The target is a peptidyl-prolyl cis-trans isomerase.

Target sequence: MEKLKTPSGYVIYIGTSTLSIEDLVTGKGTEARNGDVVNVHYTGWLTDGRQFDSSYDRNEPFSFRLGTAQVISGWDAGVQGMRVGGVRKLTIPPELGYGHRGAGGVIPPEATLVFEIELLDVQ

Starting minibinder sequence: RTLIEEFRRIAREMLDNRDFVERDARNLTERTLFGAQLYKLEDLYEAIKESPRYSEEEKRRYLAEMRRVYGILKRFFERVLRRLQ

Co-folded model of the target and the binder:
């Protein structure tokens, strides 16, 4: 995995695809590592600004085991290294999201996704 | 990594994550990821079927295995979706 710094944050390469990462708030707590169960709040948008999902709207944080393909690969790569209390913006190309087919009429084919993820806890 | 190895890797991940998918079936993100992975398995099936790199005996064995595993995963996903109605 190769990282390159940009004016707004950094990008990492996964194969030939790039994941853009920007820490909006740097957390001070426990660091999330592969294999950890993490608890997050999140909001996701398409690049035209349309929100397609949010855990805030349900008042229910979301938990998953990092690095185990329980979530799209852009999340598994992008949440790693966050610290509790942090907020991270991820810009996820379709190859690290839902690909050329999209997802059930909610995510169009070849969609770039924007997420803001707040790390609440690492277990 | 060969095509059959990639199919087995993805299928193993999907099988291992069934309890997670069932627990959080209301979350759109988890449901749509599992569906996207089913599409990947379909693509790998067609790739092996058309590949000149596998003997006819290998194709017969691998495609049969792939149909069985895919069927398990697809029936599971269909069951999860029914619970949401």
């Amino acid at each position: 995995m190769e990282k390159l710094k940009t004016p707004s944050g950094y990008v990492i390469y996964i194969g030939t695809s790039t994941l853009s990462i920007e820490d909006l708030v740097t957390g001070k707590g426990t660091e999330a590592r592969n294999g950890d169960v993490v608890n997050v709040h999140y909001t996701g948008w398409l690049t035209d600004g349309r929100q397609f999902d949010s855990s805030y709207d349900r008042n229910e944080p979301f938990s998953f085991r990092l690095g185990t393909a329980q979530v799209i690969s852009g999340w598994d790569a992008g949440v790693q290294g966050m610290r509790v209390g942090g907020v991270r913006k991820l810009t996820i190309p379709p190859e690290l999201g839902y690909g050329h087919r999209g997802a059930g009429g909610v995510i169009p084919p070849e969609a770039t996704l924007v997420f803001e993820i707040e790390l609440l806890d690492v277990q | 990594r060969t095509l059959i190895e990639e199919f087995r890797r993805i299928a193993r991940e999907m099988l291992d994550n069934r309890d997670f998918v069932e627990r959080d079936a209301r979350n759109l993100t988890e449901r749509t990821l599992f569906g996207a992975q089913l599409y990947k398995l379909e693509d790998l099936y067609e790739a092996i079927k058309e590949s000149p790199r596998y003997s006819e005996e290998e194709k017969r064995r691998y495609l049969a295995e792939m149909r069985r595993v895919y069927g398990i995963l697809k029936r599971f996903f269909e069951r999860v979706l029914r619970r949401l109605q």

All structures and binding outcomes described here are computed predictions, not measurements.

The first design carries T32A in helix 2 of the binder, where threonine hydrogen-bonds to target Y98 and rests against both Y98 and A103. Carrying T32A, the modelled complex appears far less stable than the starting one. No reliable binding arrangement is found for it. Loss of the hydroxyl's hydrogen bond may matter in this particular sequence, but there are no new contacts to confirm that. The starting design remains the best so far.

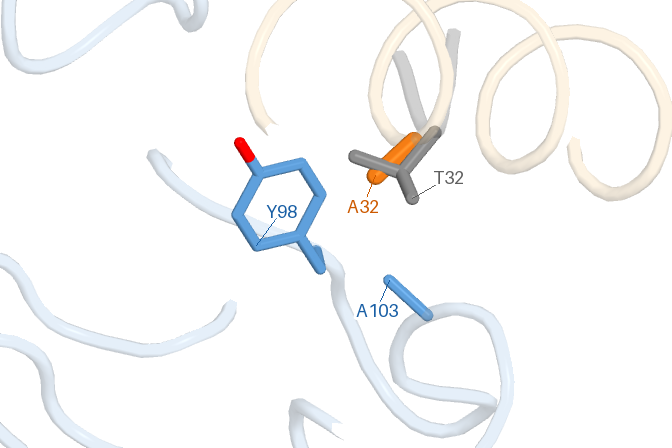
T32A beside target Y98 and A103, with the old side chain in gray, the new one in orange and target residues in blue. Throughout, dashed lines are the polar contacts of just the one model drawn; the text counts only contacts that most of the models share.

G35R places a long, positively charged side chain in helix 2, at a glycine with no consistent target contact. Following G35R, the binder is expected to bind far less tightly than the best design so far. Its placement on the target is uncertain. Arginine's size or charge may be unsuitable here, and the substitution is dropped.

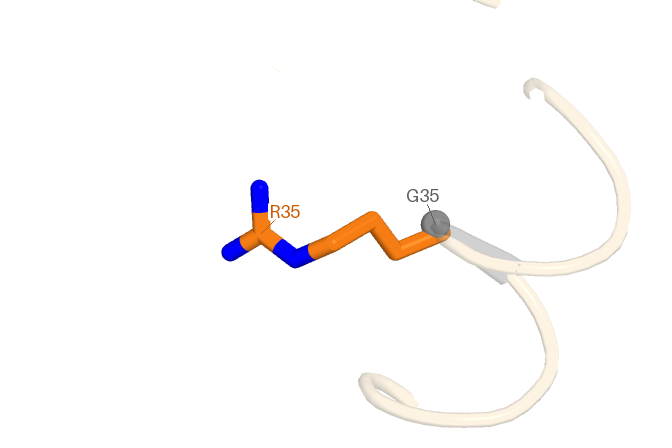
G35R laid onto the earlier design's pose, with no target residue near enough to be drawn.

E30V replaces a helix 2 glutamate that lies against F62, in a strand of the target. Against the best design so far, E30V is predicted to give a better binder. Valine contacts the same ring, so the gain probably comes from meeting an aromatic surface with a compact nonpolar group instead of a carboxylate that prefers water. E30V is carried forward.

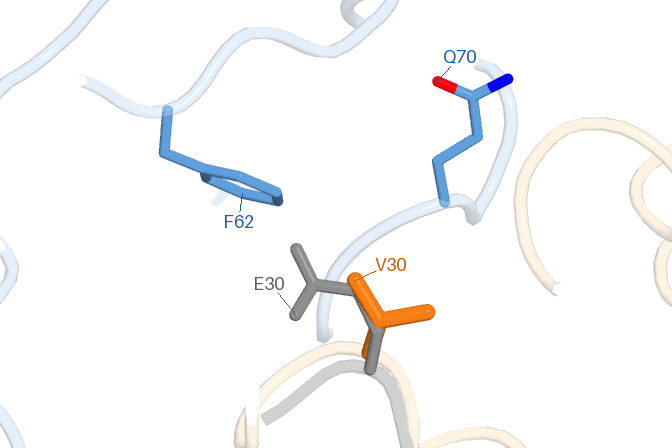
E30V with target F62 and Q70.

The binder is next altered by Y39K, at a helix 2 tyrosine that leans on the target loop residue R101. Its predicted grip is greatly loosened relative to the E30V design. No dependable complex emerges. A likely reason is that lysine brings a positive charge next to the arginine while removing the broad surface it rested on. Y39 is retained.

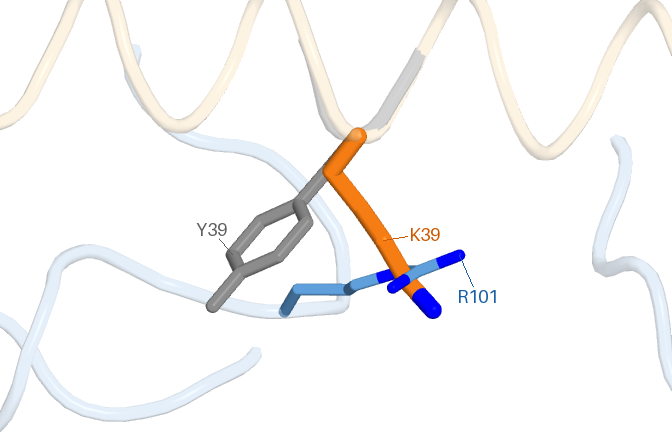
Y39K laid onto the earlier design's pose, with target R101.

D43F changes a helix 2 aspartate that forms a salt bridge with target R101 and touches target Y10. The D43F variant shows sharply reduced predicted binding compared with the best design so far. The binder cannot be positioned with confidence. Phenylalanine is bulky and has no charge to pair with R101, which plausibly explains the loss, and D43 stays.

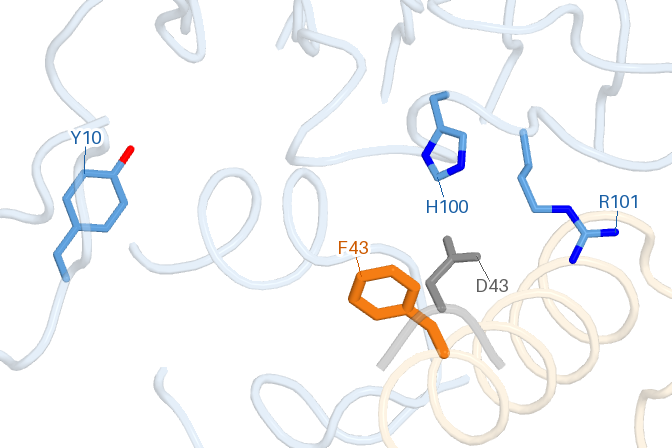
D43F with target Y10, H100 and R101.

Y39M returns to the binder tyrosine that lies against target R101. With Y39M, the modelled complex appears about as stable as that of the best design so far. Methionine preserves the R101 contact. Taken with the lysine result, this suggests that the position needs an uncharged packing surface, which does not have to be aromatic. The substitution is not adopted.

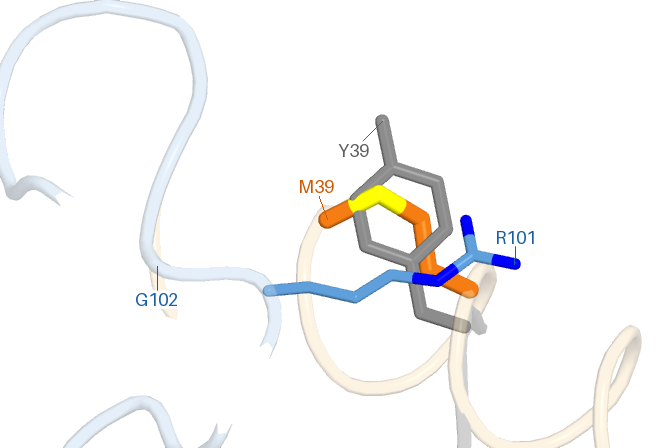
Y39M with target R101 and G102.

V30A shortens the binder valine that touches target F62. Following V30A, the binder is expected to hold the target less tightly than the best design so far. Alanine makes no lasting contact with the target, presumably because a single methyl group falls short of the ring. Nonpolar character alone therefore seems insufficient, and V30 is kept.

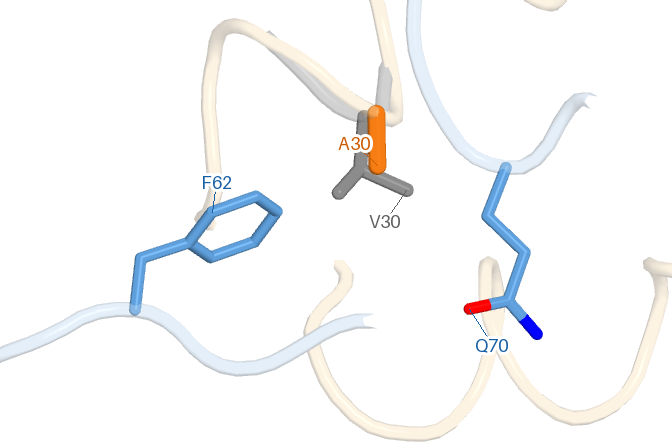
V30A with target F62 and Q70.

N27Y alters the loop between binder helices 1 and 2, where asparagine sits against target F62. Compared with the best design so far, N27Y is predicted to give a poorer binder. Tyrosine still touches F62, reaches target R58 and hydrogen-bonds to target E60. Nearby, however, binder T29 loses its hydrogen bond to target D53 while gaining contact with F62. The larger side chain may shift this segment at a cost that the added contacts do not repay. N27 stays.

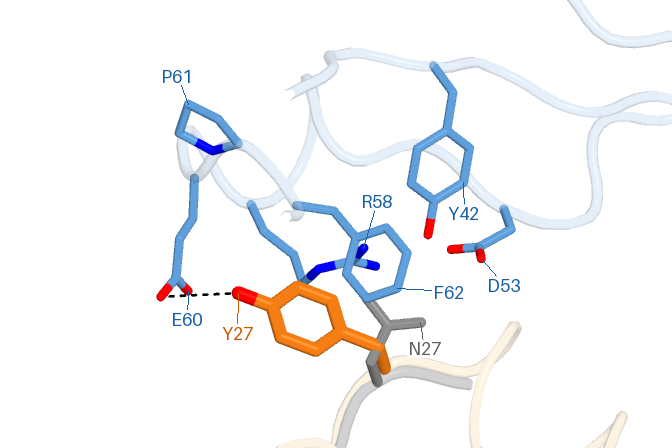
N27Y with target Y42, D53, R58, E60, P61 and F62.

Helix 1 is altered by F20S, at a phenylalanine that nestles against target F62, F64 and Q70. The binder's computed grip is thereby much looser than that of the best design so far. The prediction gives no trustworthy bound structure. Small, polar serine probably leaves the target's aromatic patch uncovered, and the substitution is set aside.

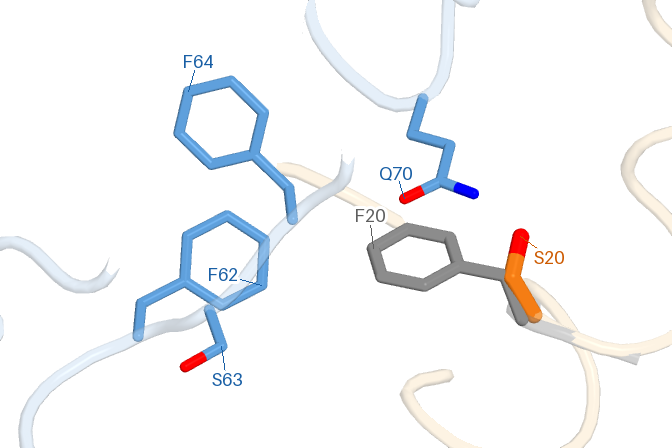
F20S with target F62, S63, F64 and Q70.

F20E puts a longer, acidic side chain in place of the same ring, which contacts target F62, F64 and Q70. The F20E variant shows far weaker predicted binding than the best design so far. Again, its position on the target is unresolved. Glutamate has more reach than serine, but burying its charge against phenylalanines is likely to be costly. F20 is retained.

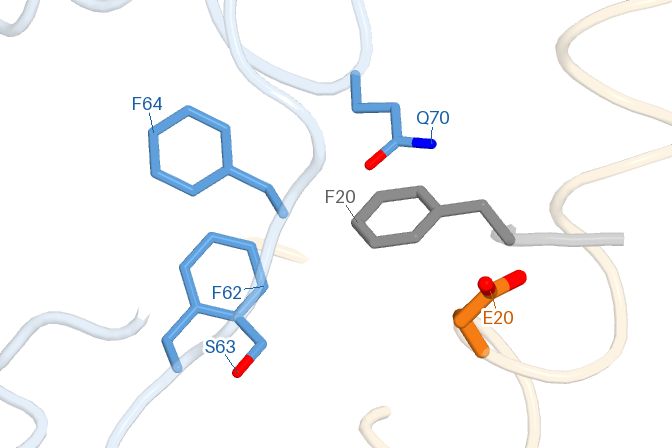
F20E with target F62, S63, F64 and Q70.

A47Y enlarges an alanine farther along helix 2 that touches target Y10. Carrying A47Y, the computed complex appears roughly as stable as that of the best design so far. The new tyrosine has no persistent partner on the target. Losing the Y10 contact makes little difference, so this position probably lies at the margin of the interface. The alanine is kept.

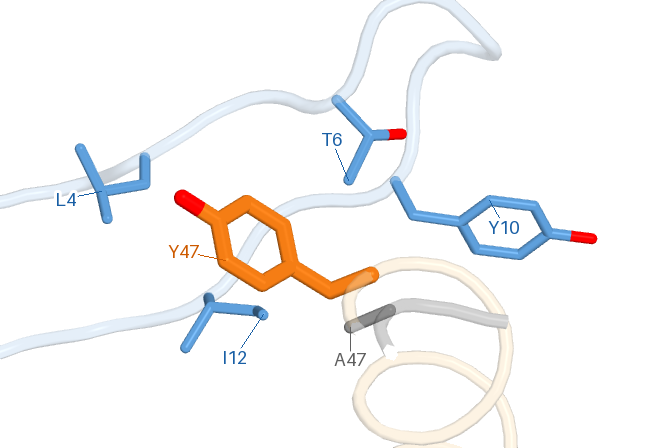
A47Y with target L4, T6, Y10 and I12.

F20M substitutes a flexible, nonpolar side chain for the binder ring that meets target F62, F64 and Q70. Following F20M, the binder is expected to bind much less tightly than the best design so far. Methionine keeps the contact with Q70 but loses those with F62 and F64. Together with serine and glutamate, it suggests that the size and flat shape of the ring matter as well as its hydrophobicity. F20 again stays.

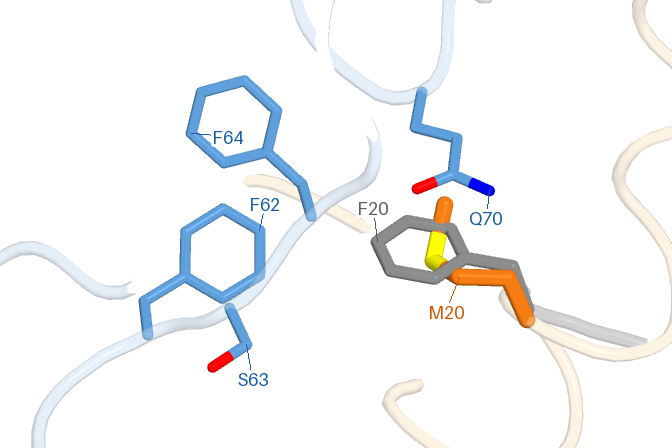
F20M with target F62, S63, F64 and Q70.

D43E adds one methylene group to the binder aspartate that pairs with target R101 and touches target Y10. Against the best design so far, D43E is predicted to leave a poorer binder. Glutamate hydrogen-bonds to target H100 in place of the earlier contacts, and binder E42 also loses its salt bridge to R101. Since the charge is unchanged, the pairing with R101 seems to depend on side-chain length as well. D43 is retained.

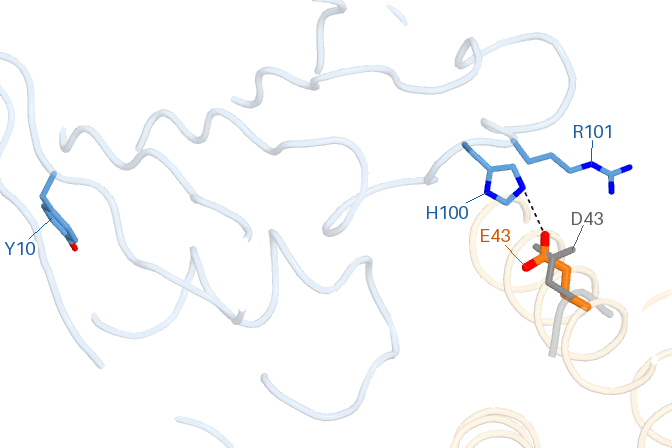
D43E with target Y10, H100 and R101.

The binder is altered by G35E, at the helix 2 glycine that lacks a regular target partner. Its predicted grip is thereby tightened relative to the best design so far. Glutamate hydrogen-bonds to the backbone of target G104, and binder A36 comes into contact with target Y98. A carboxylate can accept a hydrogen bond from a backbone amide, whereas the arginine side chain cannot, which may explain their opposite effects. G35E is carried forward, giving E30V+G35E.

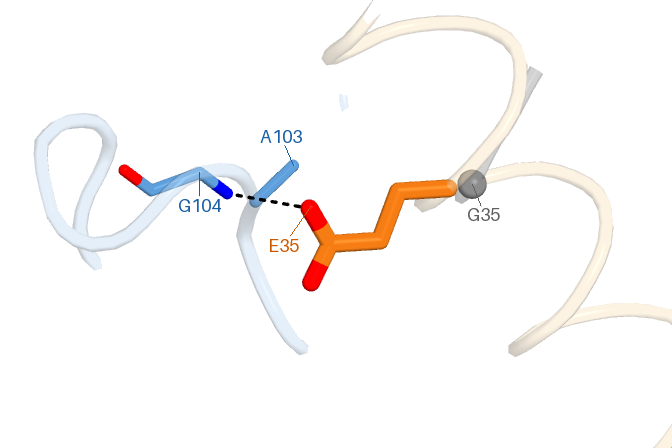
G35E with target A103 and G104.

T32A is now applied to E30V+G35E, in which the threonine hydrogen-bonds to target Y98 and touches Y98 and A103. This T32A variant shows improved predicted binding over the best design so far. Alanine still lies against both residues without the hydrogen bond, and binder L28 gains contact with target G104. The same substitution is strongly unfavorable in the starting sequence, so its effect depends on context. One possibility is that E35 secures the target loop and lets a smaller residue settle against it, although the two backgrounds also differ at position 30 and neither change is isolated. T32A is carried forward.

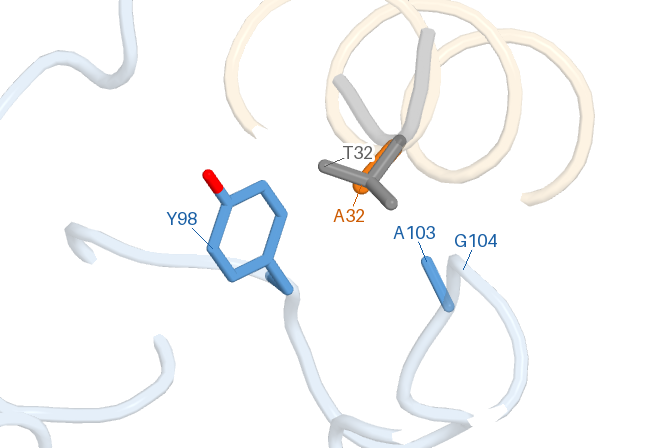
T32A with target Y98, A103 and G104.

V30L lengthens the binder valine that rests on target F62. Carrying V30L, the modelled complex appears less stable than that of the best design so far. Leucine still touches F62, the backbones of binder L28 and T29 gain hydrogen bonds to target D53, and T29 gains packing against target Y42. However, binder N17 loses its hydrogen bonds to target Q70 and the T68 backbone, and binder N27 parts from F62. The extra bulk may tilt the binder, favoring the start of helix 2 at the expense of helix 1. V30 is kept.

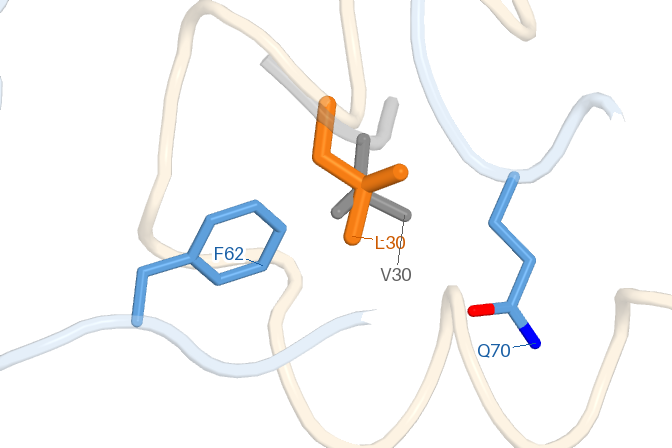
V30L with target F62 and Q70.

The best design overall is E30V+T32A+G35E. It is predicted to bind far better than the starting design, and its interface is modelled with confidence.

Final sequence: RTLIEEFRRIAREMLDNRDFVERDARNLTVRALFEAQLYKLEDLYEAIKESPRYSEEEKRRYLAEMRRVYGILKRFFERVLRRLQ

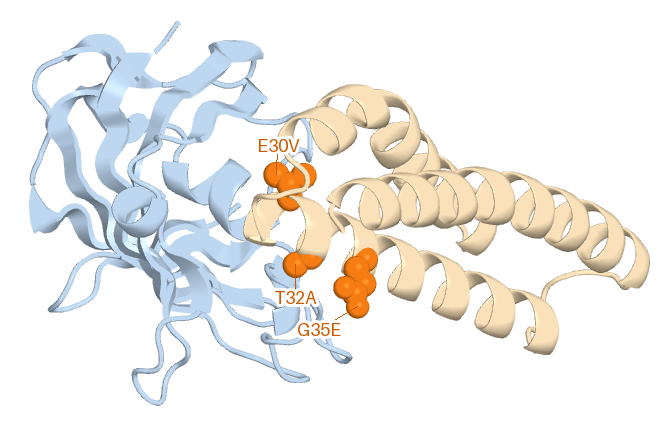
The whole final complex, with the target in pale blue, the binder in pale orange and side chains that differ from the start as orange spheres.

The predictions favor a binder that covers the target's aromatic strand surface around F62 and F64 while holding its loop from Y98 to V106. On the strand side, they favor phenylalanine at binder position 20, where serine, glutamate and methionine are all very costly. Position 30 favors valine, which appears to balance reach and bulk better than alanine or leucine and avoids the charge of glutamate. Asparagine is preferred to tyrosine at 27. Binder N17 and T29 supply hydrogen bonds and L28 and L33 add nonpolar contacts, although these positions are not varied.

Along the target loop, the predictions favor glutamate at binder position 35 to meet the G104 backbone, and alanine at 32 only in the background containing V30 and E35. Target R101 is best served by an uncharged tyrosine or methionine at 39 and by aspartate at 43, alongside binder E42. They disfavor arginine at 35, lysine at 39, and phenylalanine or glutamate at 43, as well as larger side chains that add contacts while displacing existing hydrogen bonds.